Target, a DNA-binding protein from Alphaproteobacteria (possibly one domain of it): MPNPTLTDKQRTPPAAVAKAAAQGLKLREEHGRGGTEIGRRRARQLENREPISERDIKAIYSYFARHTVDKQGKGWADADRPSAGYIAWLLWGGEPGKAWIDTLHARLDDAAD

Starting design, a 68-residue minibinder: QDFFDKEELAKKFPPEMREDVREVLEEIERALGGLSEENRREVRERVKRVLDRGWADSELDEIIRRYQ

In silico complex, binder last:
Amino acid sequence: MPNPTLTDKQRTPPAAVAKAAAQGLKLREEHGRGGTEIGRRRARQLENREPISERDIKAIYSYFARHTVDKQGKGWADADRPSAGYIAWLLWGGEPGKAWIDTLHARLDDAAD
Amino acid sequence: QDFFDKEELAKKFPPEMREDVREVLEEIERALGGLSEENRREVRERVKRVLDRGWADSELDEIIRRYQ
């Protein structure tokens, strides 16, 4: 059986992460870009502040690591014409999500040691 | 008729991402199931290139929208 290292409360998206995900969903609808149904479902999970699994923590961590280069693209954080990459970033929790997930992922790494 | 060898493509990713890779490939197949054989080959090649660079969800969404 898995030995969880994090509580349900720790795995619950903070309000700032939920707000970023909600903004991602709004921009995706408004601009018709930014992510597949996978990103949409992730954003709904975060917006609803549903506790995420340890597998989800690892998946979101990997997402942010793989897409950090998208910040160099045009339209990043542009309020009027946000890039597709920026919208996807928000769907996965945005900067608040990255900060939160980095903390949780570090705890998982420490426990695995 | 399936576009992709979903297990082959998913194995290129860390275990925690493999279910999501399989699911996005299924989404593409559902959205684009009516394509001609030529367009199916184009989609397959475009999706493979995106996945080879790592998963870029926005680029996969763009492929779906382009061919719908």
């Amino acid at each position: 059986m898995p030995n969880p290292t994090l509580t349900d409360k720790q795995r619950t998206p903070p309000a700032a992460v939920a707000k970023a995900a909600a903004q991602g969903l709004k921009l995706r609808e408004e601009h018709g870009r930014g992510g597949t149904e996978i990103g949409r479902r992730r954003a709904r999970q975060l917006e609803n502040r549903e506790p995420i699994s340890e597998r989800d923590i690892k998946a979101i961590y990997s997402y942010f690591a793989r897409h950090t280069v998208d910040k160099q693209g045009k339209g990043w954080a542009d309020a009027d014409r946000p890039s597709a990459g920026y919208i996807a970033w928000l769907l996965w929790g945005g900067e608040p999500g990255k900060a939160w997930i980095d903390t949780l992922h570090a705890r998982l790494d420490d426990a695995a040691d | 008729q399936d576009f992709f060898d979903k297990e082959e493509l998913a194995k290129k990713f860390p275990p925690e991402m493999r279910e999501d890779v399989r699911e996005v490939l299924e989404e593409i197949e559902r959205a684009l199931g009516g394509l001609s054989e030529e367009n199916r080959r184009e989609v397959r090649e475009r999706v493979k290139r995106v996945l080879d660079r790592g998963w870029a969800d926005s680029e996969l969404d763009e492929i779906i929208r382009r061919y719908q």

The site includes the target's glycine-rich loop from Gly32 to Thr36 and nearby helices bearing Ile38, Arg41, Arg42, Tyr63, Arg66, His67, Asp70 and Trp92. The binder meets it mainly with its second and fourth helices and the loops preceding them. Nothing here is measured in an assay: all structures and effects on binding are a model's predictions.

What does Trp55Lys + Ala56Ile do in the binder's loop?

Result: A large predicted gain, and both mutations are kept. Lys55 gives up tryptophan's contact with target Ile38 but forms a salt bridge with target Asp70. Where Ala56 only grazed the surface, Ile56 rests against the target's Ile38, Tyr63 and Trp92, and its backbone hydrogen-bonds to target His67. Charge pairing and hydrophobic packing may both contribute.

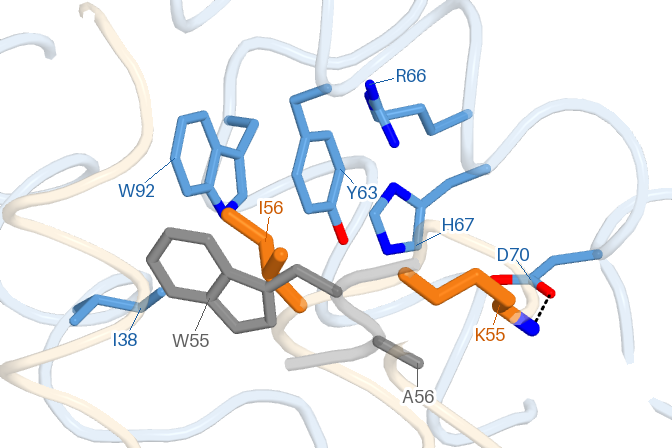
Trp55Lys + Ala56Ile, old side chains gray and new ones orange, with target Tyr63, Asp70 and Trp92 in blue. Dashes in these pictures mark polar contacts in a single prediction; the discussion ignores those that don't recur across predictions.

How does Ile56Ala + Asp61Glu compare with this best design so far?

Result: It is predicted to bind far more weakly and is dropped. Ala56 loses isoleucine's hydrophobic contacts, a plausible cause, though the longer Glu61 in the fourth helix also loses a hydrogen bond to target Gly35.

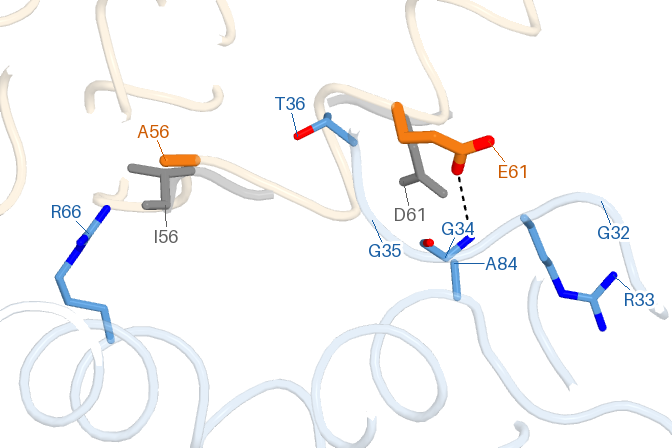
Ile56Ala + Asp61Glu near target Gly34, Gly35 and Arg66.

What about Val24Ala + Glu59His?

Result: The pair is predicted to be tolerated, with little change, and is not kept. In the second helix, Ala24 touches target Ile38 instead of Thr36. In the loop, His59 replaces a like-charge encounter with target Asp70 with a hydrogen bond, but binder Lys55 loses its salt bridge, perhaps offsetting that.

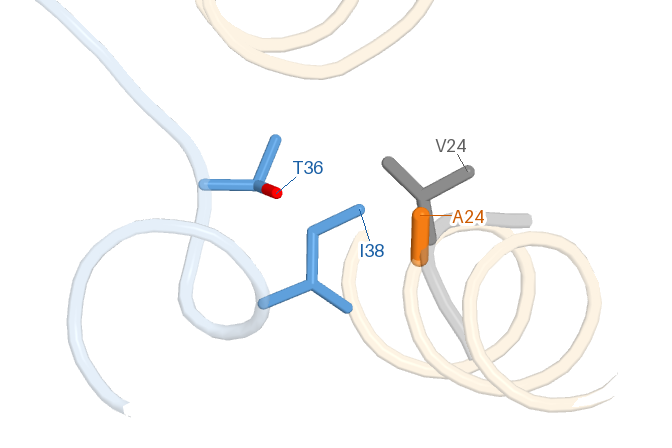
Val24Ala beside target Thr36 and Ile38.

What happens with Phe13Met + Ser58Gly + Glu59His?

Result: Computed binding goes up, making this the best design so far. Met13 lies against target Arg66, as phenylalanine did. Gly58 gives up serine's hydrogen bond to target Asp70, while His59 bonds to and packs against that residue. Removing a negative charge there may help, but no mutation can be credited alone.

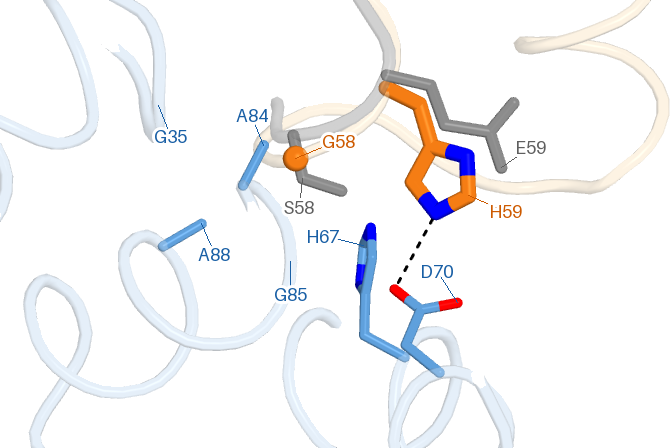
Ser58Gly + Glu59His near target Asp70, Ala84 and Ala88.

On that base, what does Val43Ala + Gly58Asp do?

Result: It is predicted to diminish binding and is set aside. Binder position 43, in the third helix, has no lasting target contact either way. Asp58 presses on target Ala84 and Ala88, which glycine only skimmed, but sits near target Asp70, suggesting charge repulsion.

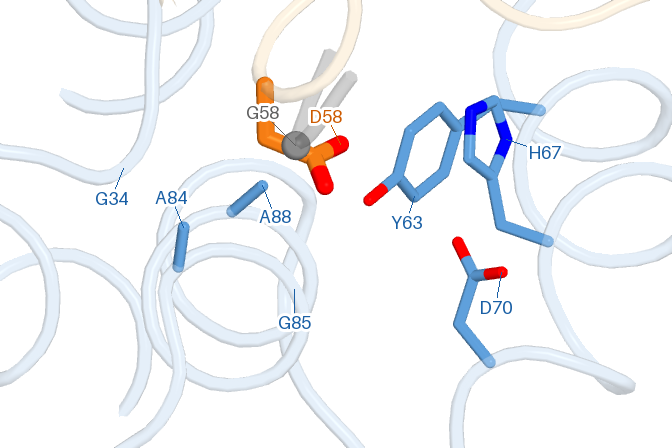
Gly58Asp with target Asp70, Ala84 and Ala88.

How does Pro14Ile + Glu16Phe + His59Lys fare?

Result: A large predicted loss, with no reliable placement of the binder. Previously, Pro14 touched target Arg66, Glu16 lay against target Lys58 and Ala59, and His59 bonded to target Asp70. Without new contacts to compare, the cause stays open.

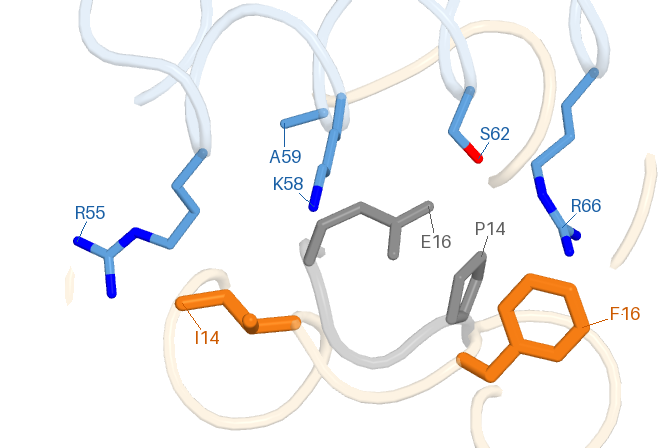
Pro14Ile + Glu16Phe, overlaid on the earlier pose, near target Lys58 and Arg66.

What follows from Val24Glu + Asp57Asn?

Result: Computed binding goes down sharply. In the loop, Asn57 retains hydrogen bonds to target Thr36 and Gly39 but loses aspartate's packing and its bond to target Trp92. Glu24 gains a bond to target Thr36 while bringing charge against the target's hydrophobic Ile38. Either change could be responsible.

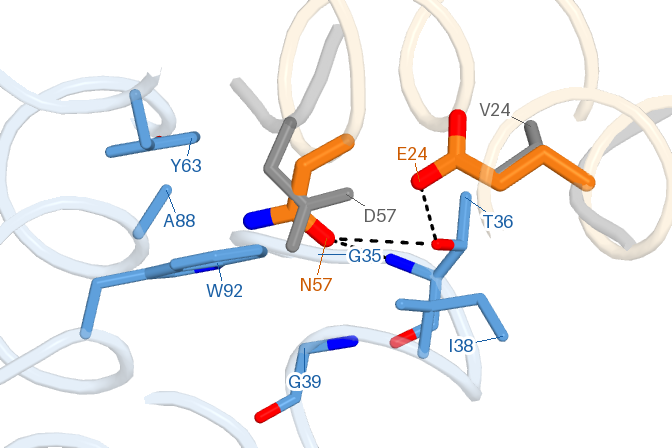
Val24Glu + Asp57Asn with target Thr36, Ile38 and Trp92.

And Pro14His + Asp20Met + Asp57Ile?

Result: These are predicted to be severely damaging, leaving the binder's position uncertain. Isoleucine cannot make the side-chain hydrogen bonds that Asp57 offers the target. The contacts of Pro14 with target Arg66 and Asp20 with target Ile38 may also suffer.

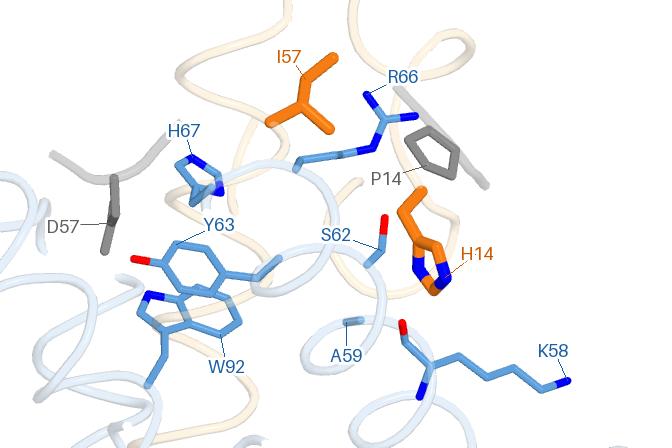
Pro14His + Asp57Ile, overlaid on the earlier pose, near target Arg66 and Trp92.

What is the effect of Met17Thr + Asp57Thr + Gly58Met?

Result: The design is predicted to bind much more weakly, and no dependable complex emerges. Threonine is shorter than Met17, which reaches target Ala59, Ser62 and Tyr63 from the second helix, and lacks the charge of Asp57. Met58 might also crowd the loop.

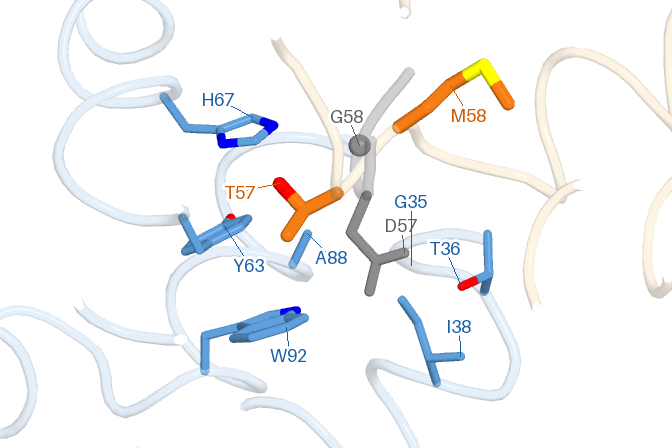
Asp57Thr + Gly58Met, overlaid on the earlier pose, near target Thr36, Ala88 and Trp92.

What about Asp57Thr + Gly58Tyr?

Result: Another large predicted loss, again without a trustworthy arrangement. Binder Met17 is intact, so the loop mutations suffice. They may break aspartate's hydrogen bonds or force a bulky ring where glycine skims target Ala84 and Gly85.

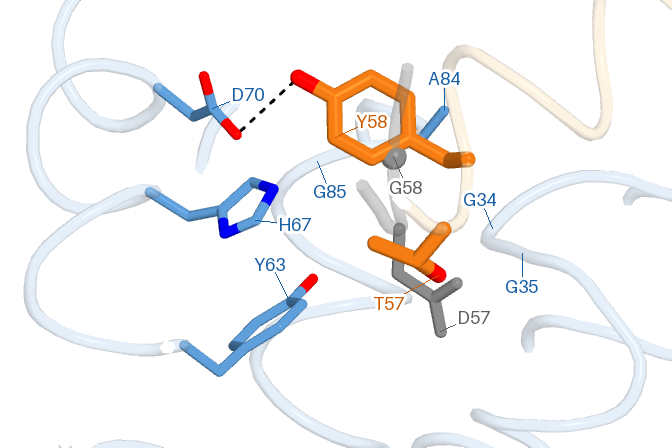
Asp57Thr + Gly58Tyr near target Gly35, Ala84 and Gly85.

How does Asp20Phe + Asp57Asn compare?

Result: Computed binding falls steeply, and the model cannot place the binder with confidence. The mutations remove negative charges beside target Ile38 and the backbone of target Thr36 and Gly39. A neutral amide may suit that backbone less well than a carboxylate.

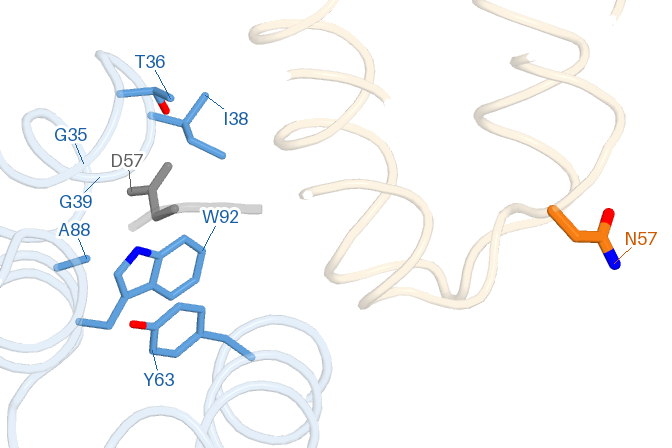
Asp57Asn, overlaid on the earlier pose, with target Thr36, Gly39 and Trp92.

What does Met13Ala + Leu60Glu do?

Result: It is predicted to be highly damaging, with the interface unresolved. Alanine shortens the side chain that met target Arg66. Leu60 only brushes target Thr36, so its contacts explain little; a charge there might disturb the binder's fourth helix.

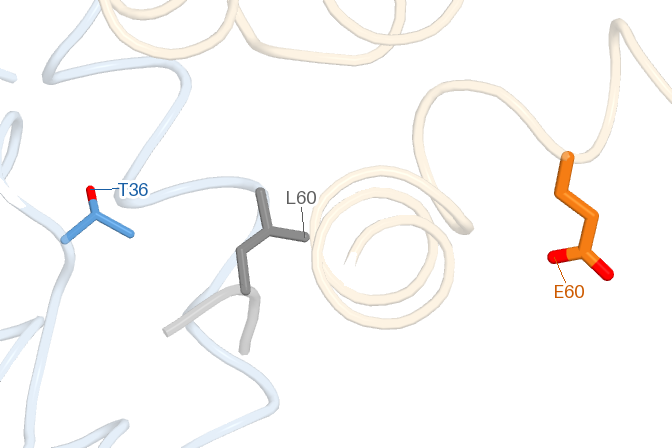
Leu60Glu, overlaid on the earlier pose, beside target Thr36.

What happens with Pro14Arg + Asp20Phe?

Result: Predicted binding is far weaker, and no convincing complex appears. Arg14 would put positive charge where proline touched target Arg66. Phe20 would replace a small acid beside target Ile38 with a large ring. Repulsion and crowding are both possible.

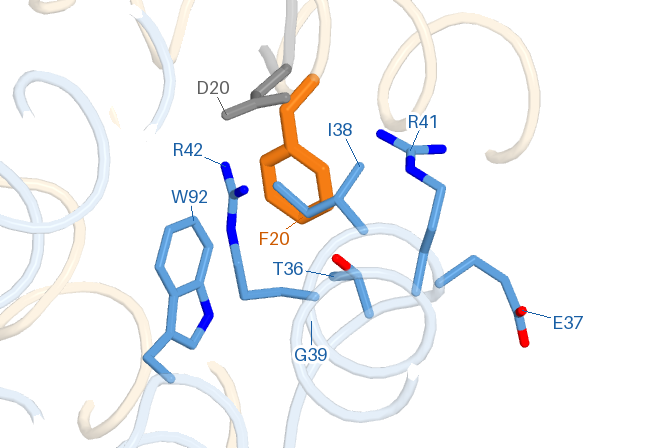
Asp20Phe, overlaid on the earlier pose, near target Ile38, Arg41 and Arg42.

How does Glu16Asn + Glu23Asp + Glu27Leu fare in the second helix?

Result: It is predicted to diminish binding greatly, with no settled orientation. The shorter Asp23 may miss glutamate's salt bridge to target Arg41, and leucine's side chain cannot replace the hydrogen bond from Glu27 to the backbone of target Glu37. Asn16 removes an acid near target Lys58.

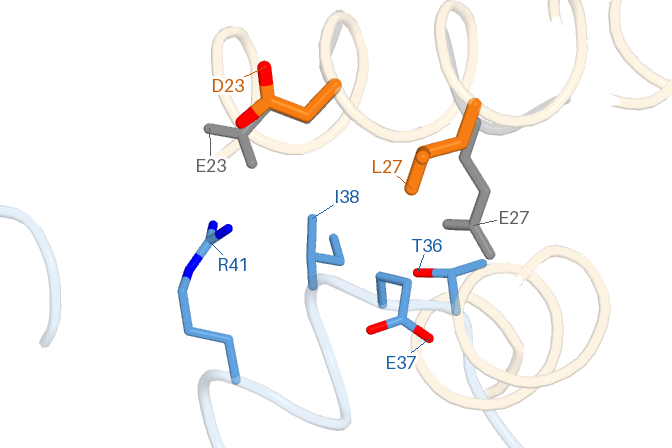
Glu23Asp + Glu27Leu, overlaid on the earlier pose, with target Glu37 and Arg41.

What follows from Lys55Asp + Asp61Ala?

Result: A large predicted loss. Asp55 still touches target His67, but reversing the charge removes the salt bridge to target Asp70. Ala61 stays against target Gly35 and Thr36 without aspartate's hydrogen bond to the backbone. Proximity alone seems insufficient to replace these polar interactions.

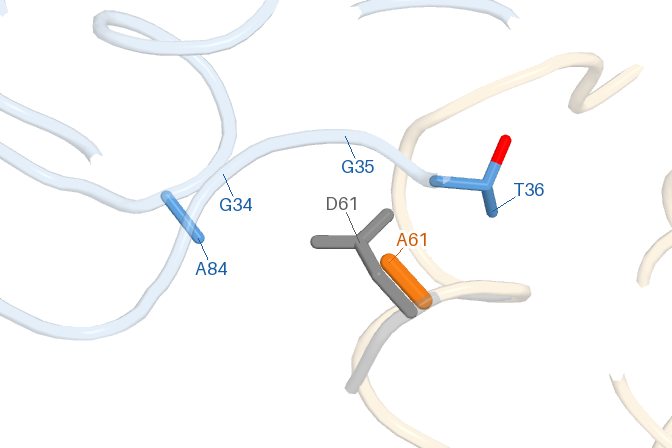
Asp61Ala beside target Gly35 and Thr36.

And Lys55Trp + Ile56Ala + Gly58Asp?

Result: Computed binding drops heavily, and the binder's placement is unreliable. Positions 55 and 56 revert to their starting residues, presumably giving up the salt bridge and aromatic packing, while Asp58 would return an acid near target Asp70.

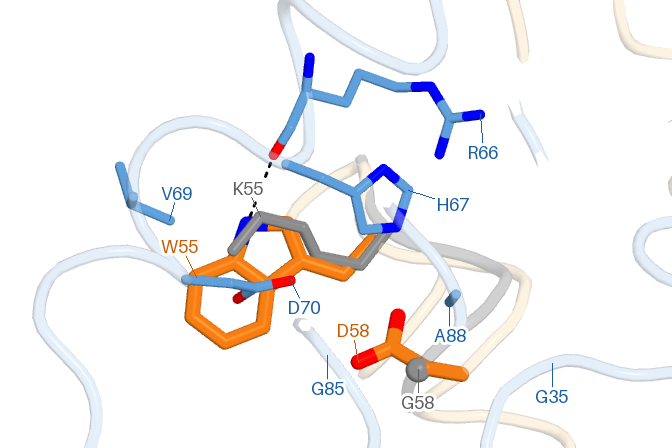
Lys55Trp + Gly58Asp near target Arg66, His67 and Asp70.

What does Ile56Val + Leu60Ile do?

Result: Even these conservative mutations are predicted to be strongly damaging. The smaller Val56 keeps its contacts with target Tyr63 and His67 but no longer reaches target Trp92, and binder Asp57 also stops packing there. Ile60 makes fuller contact with target Thr36, though its branching may suit a helix less well than leucine's.

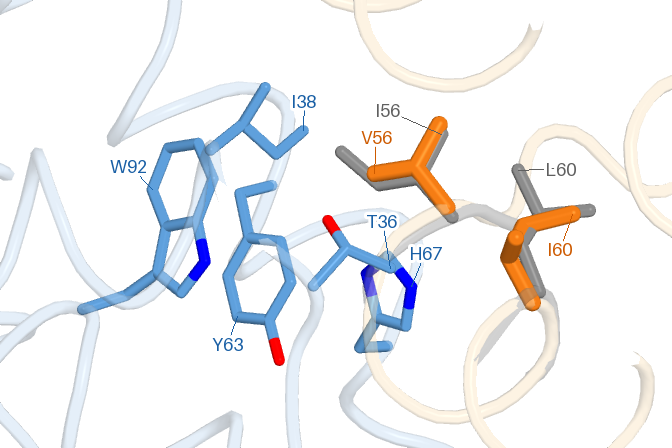
Ile56Val + Leu60Ile with target Thr36, Tyr63 and Trp92.

The best design overall carries Phe13Met + Trp55Lys + Ala56Ile + Ser58Gly + Glu59His and is predicted to bind far more tightly than the start, with a confidently modelled interface: QDFFDKEELAKKMPPEMREDVREVLEEIERALGGLSEENRREVRERVKRVLDRGKIDGHLDEIIRRYQ

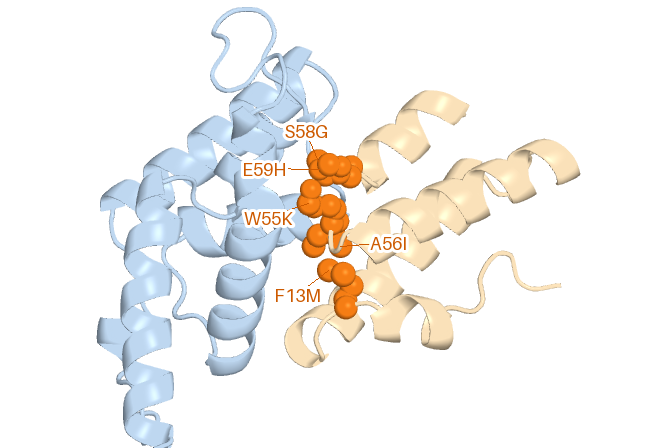
The final complex, target pale blue and binder pale orange, with side chains that differ from the start as orange spheres.

For this target, the predictions favor an interface centred on binder positions 55 to 59. Lys55 and His59 offer target Asp70 a positive charge and a hydrogen bond. Ile56 supplies enough hydrophobic bulk to reach target Tyr63 and Trp92, Asp57 bonds to target Thr36, Gly39 and Trp92, and position 58 stays small and uncharged. Around this loop, the favored design retains Met17 against target Tyr63, Asp20 and Val24 against target Ile38, Glu23 paired with target Arg41, and Glu27 and Asp61 bonded to the target's backbone.

The predictions argue against acids near target Asp70, a smaller side chain at binder position 56, replacing binder Asp57, and stripping acids from the second helix. Because every design combines mutations, these preferences for individual positions remain inferences.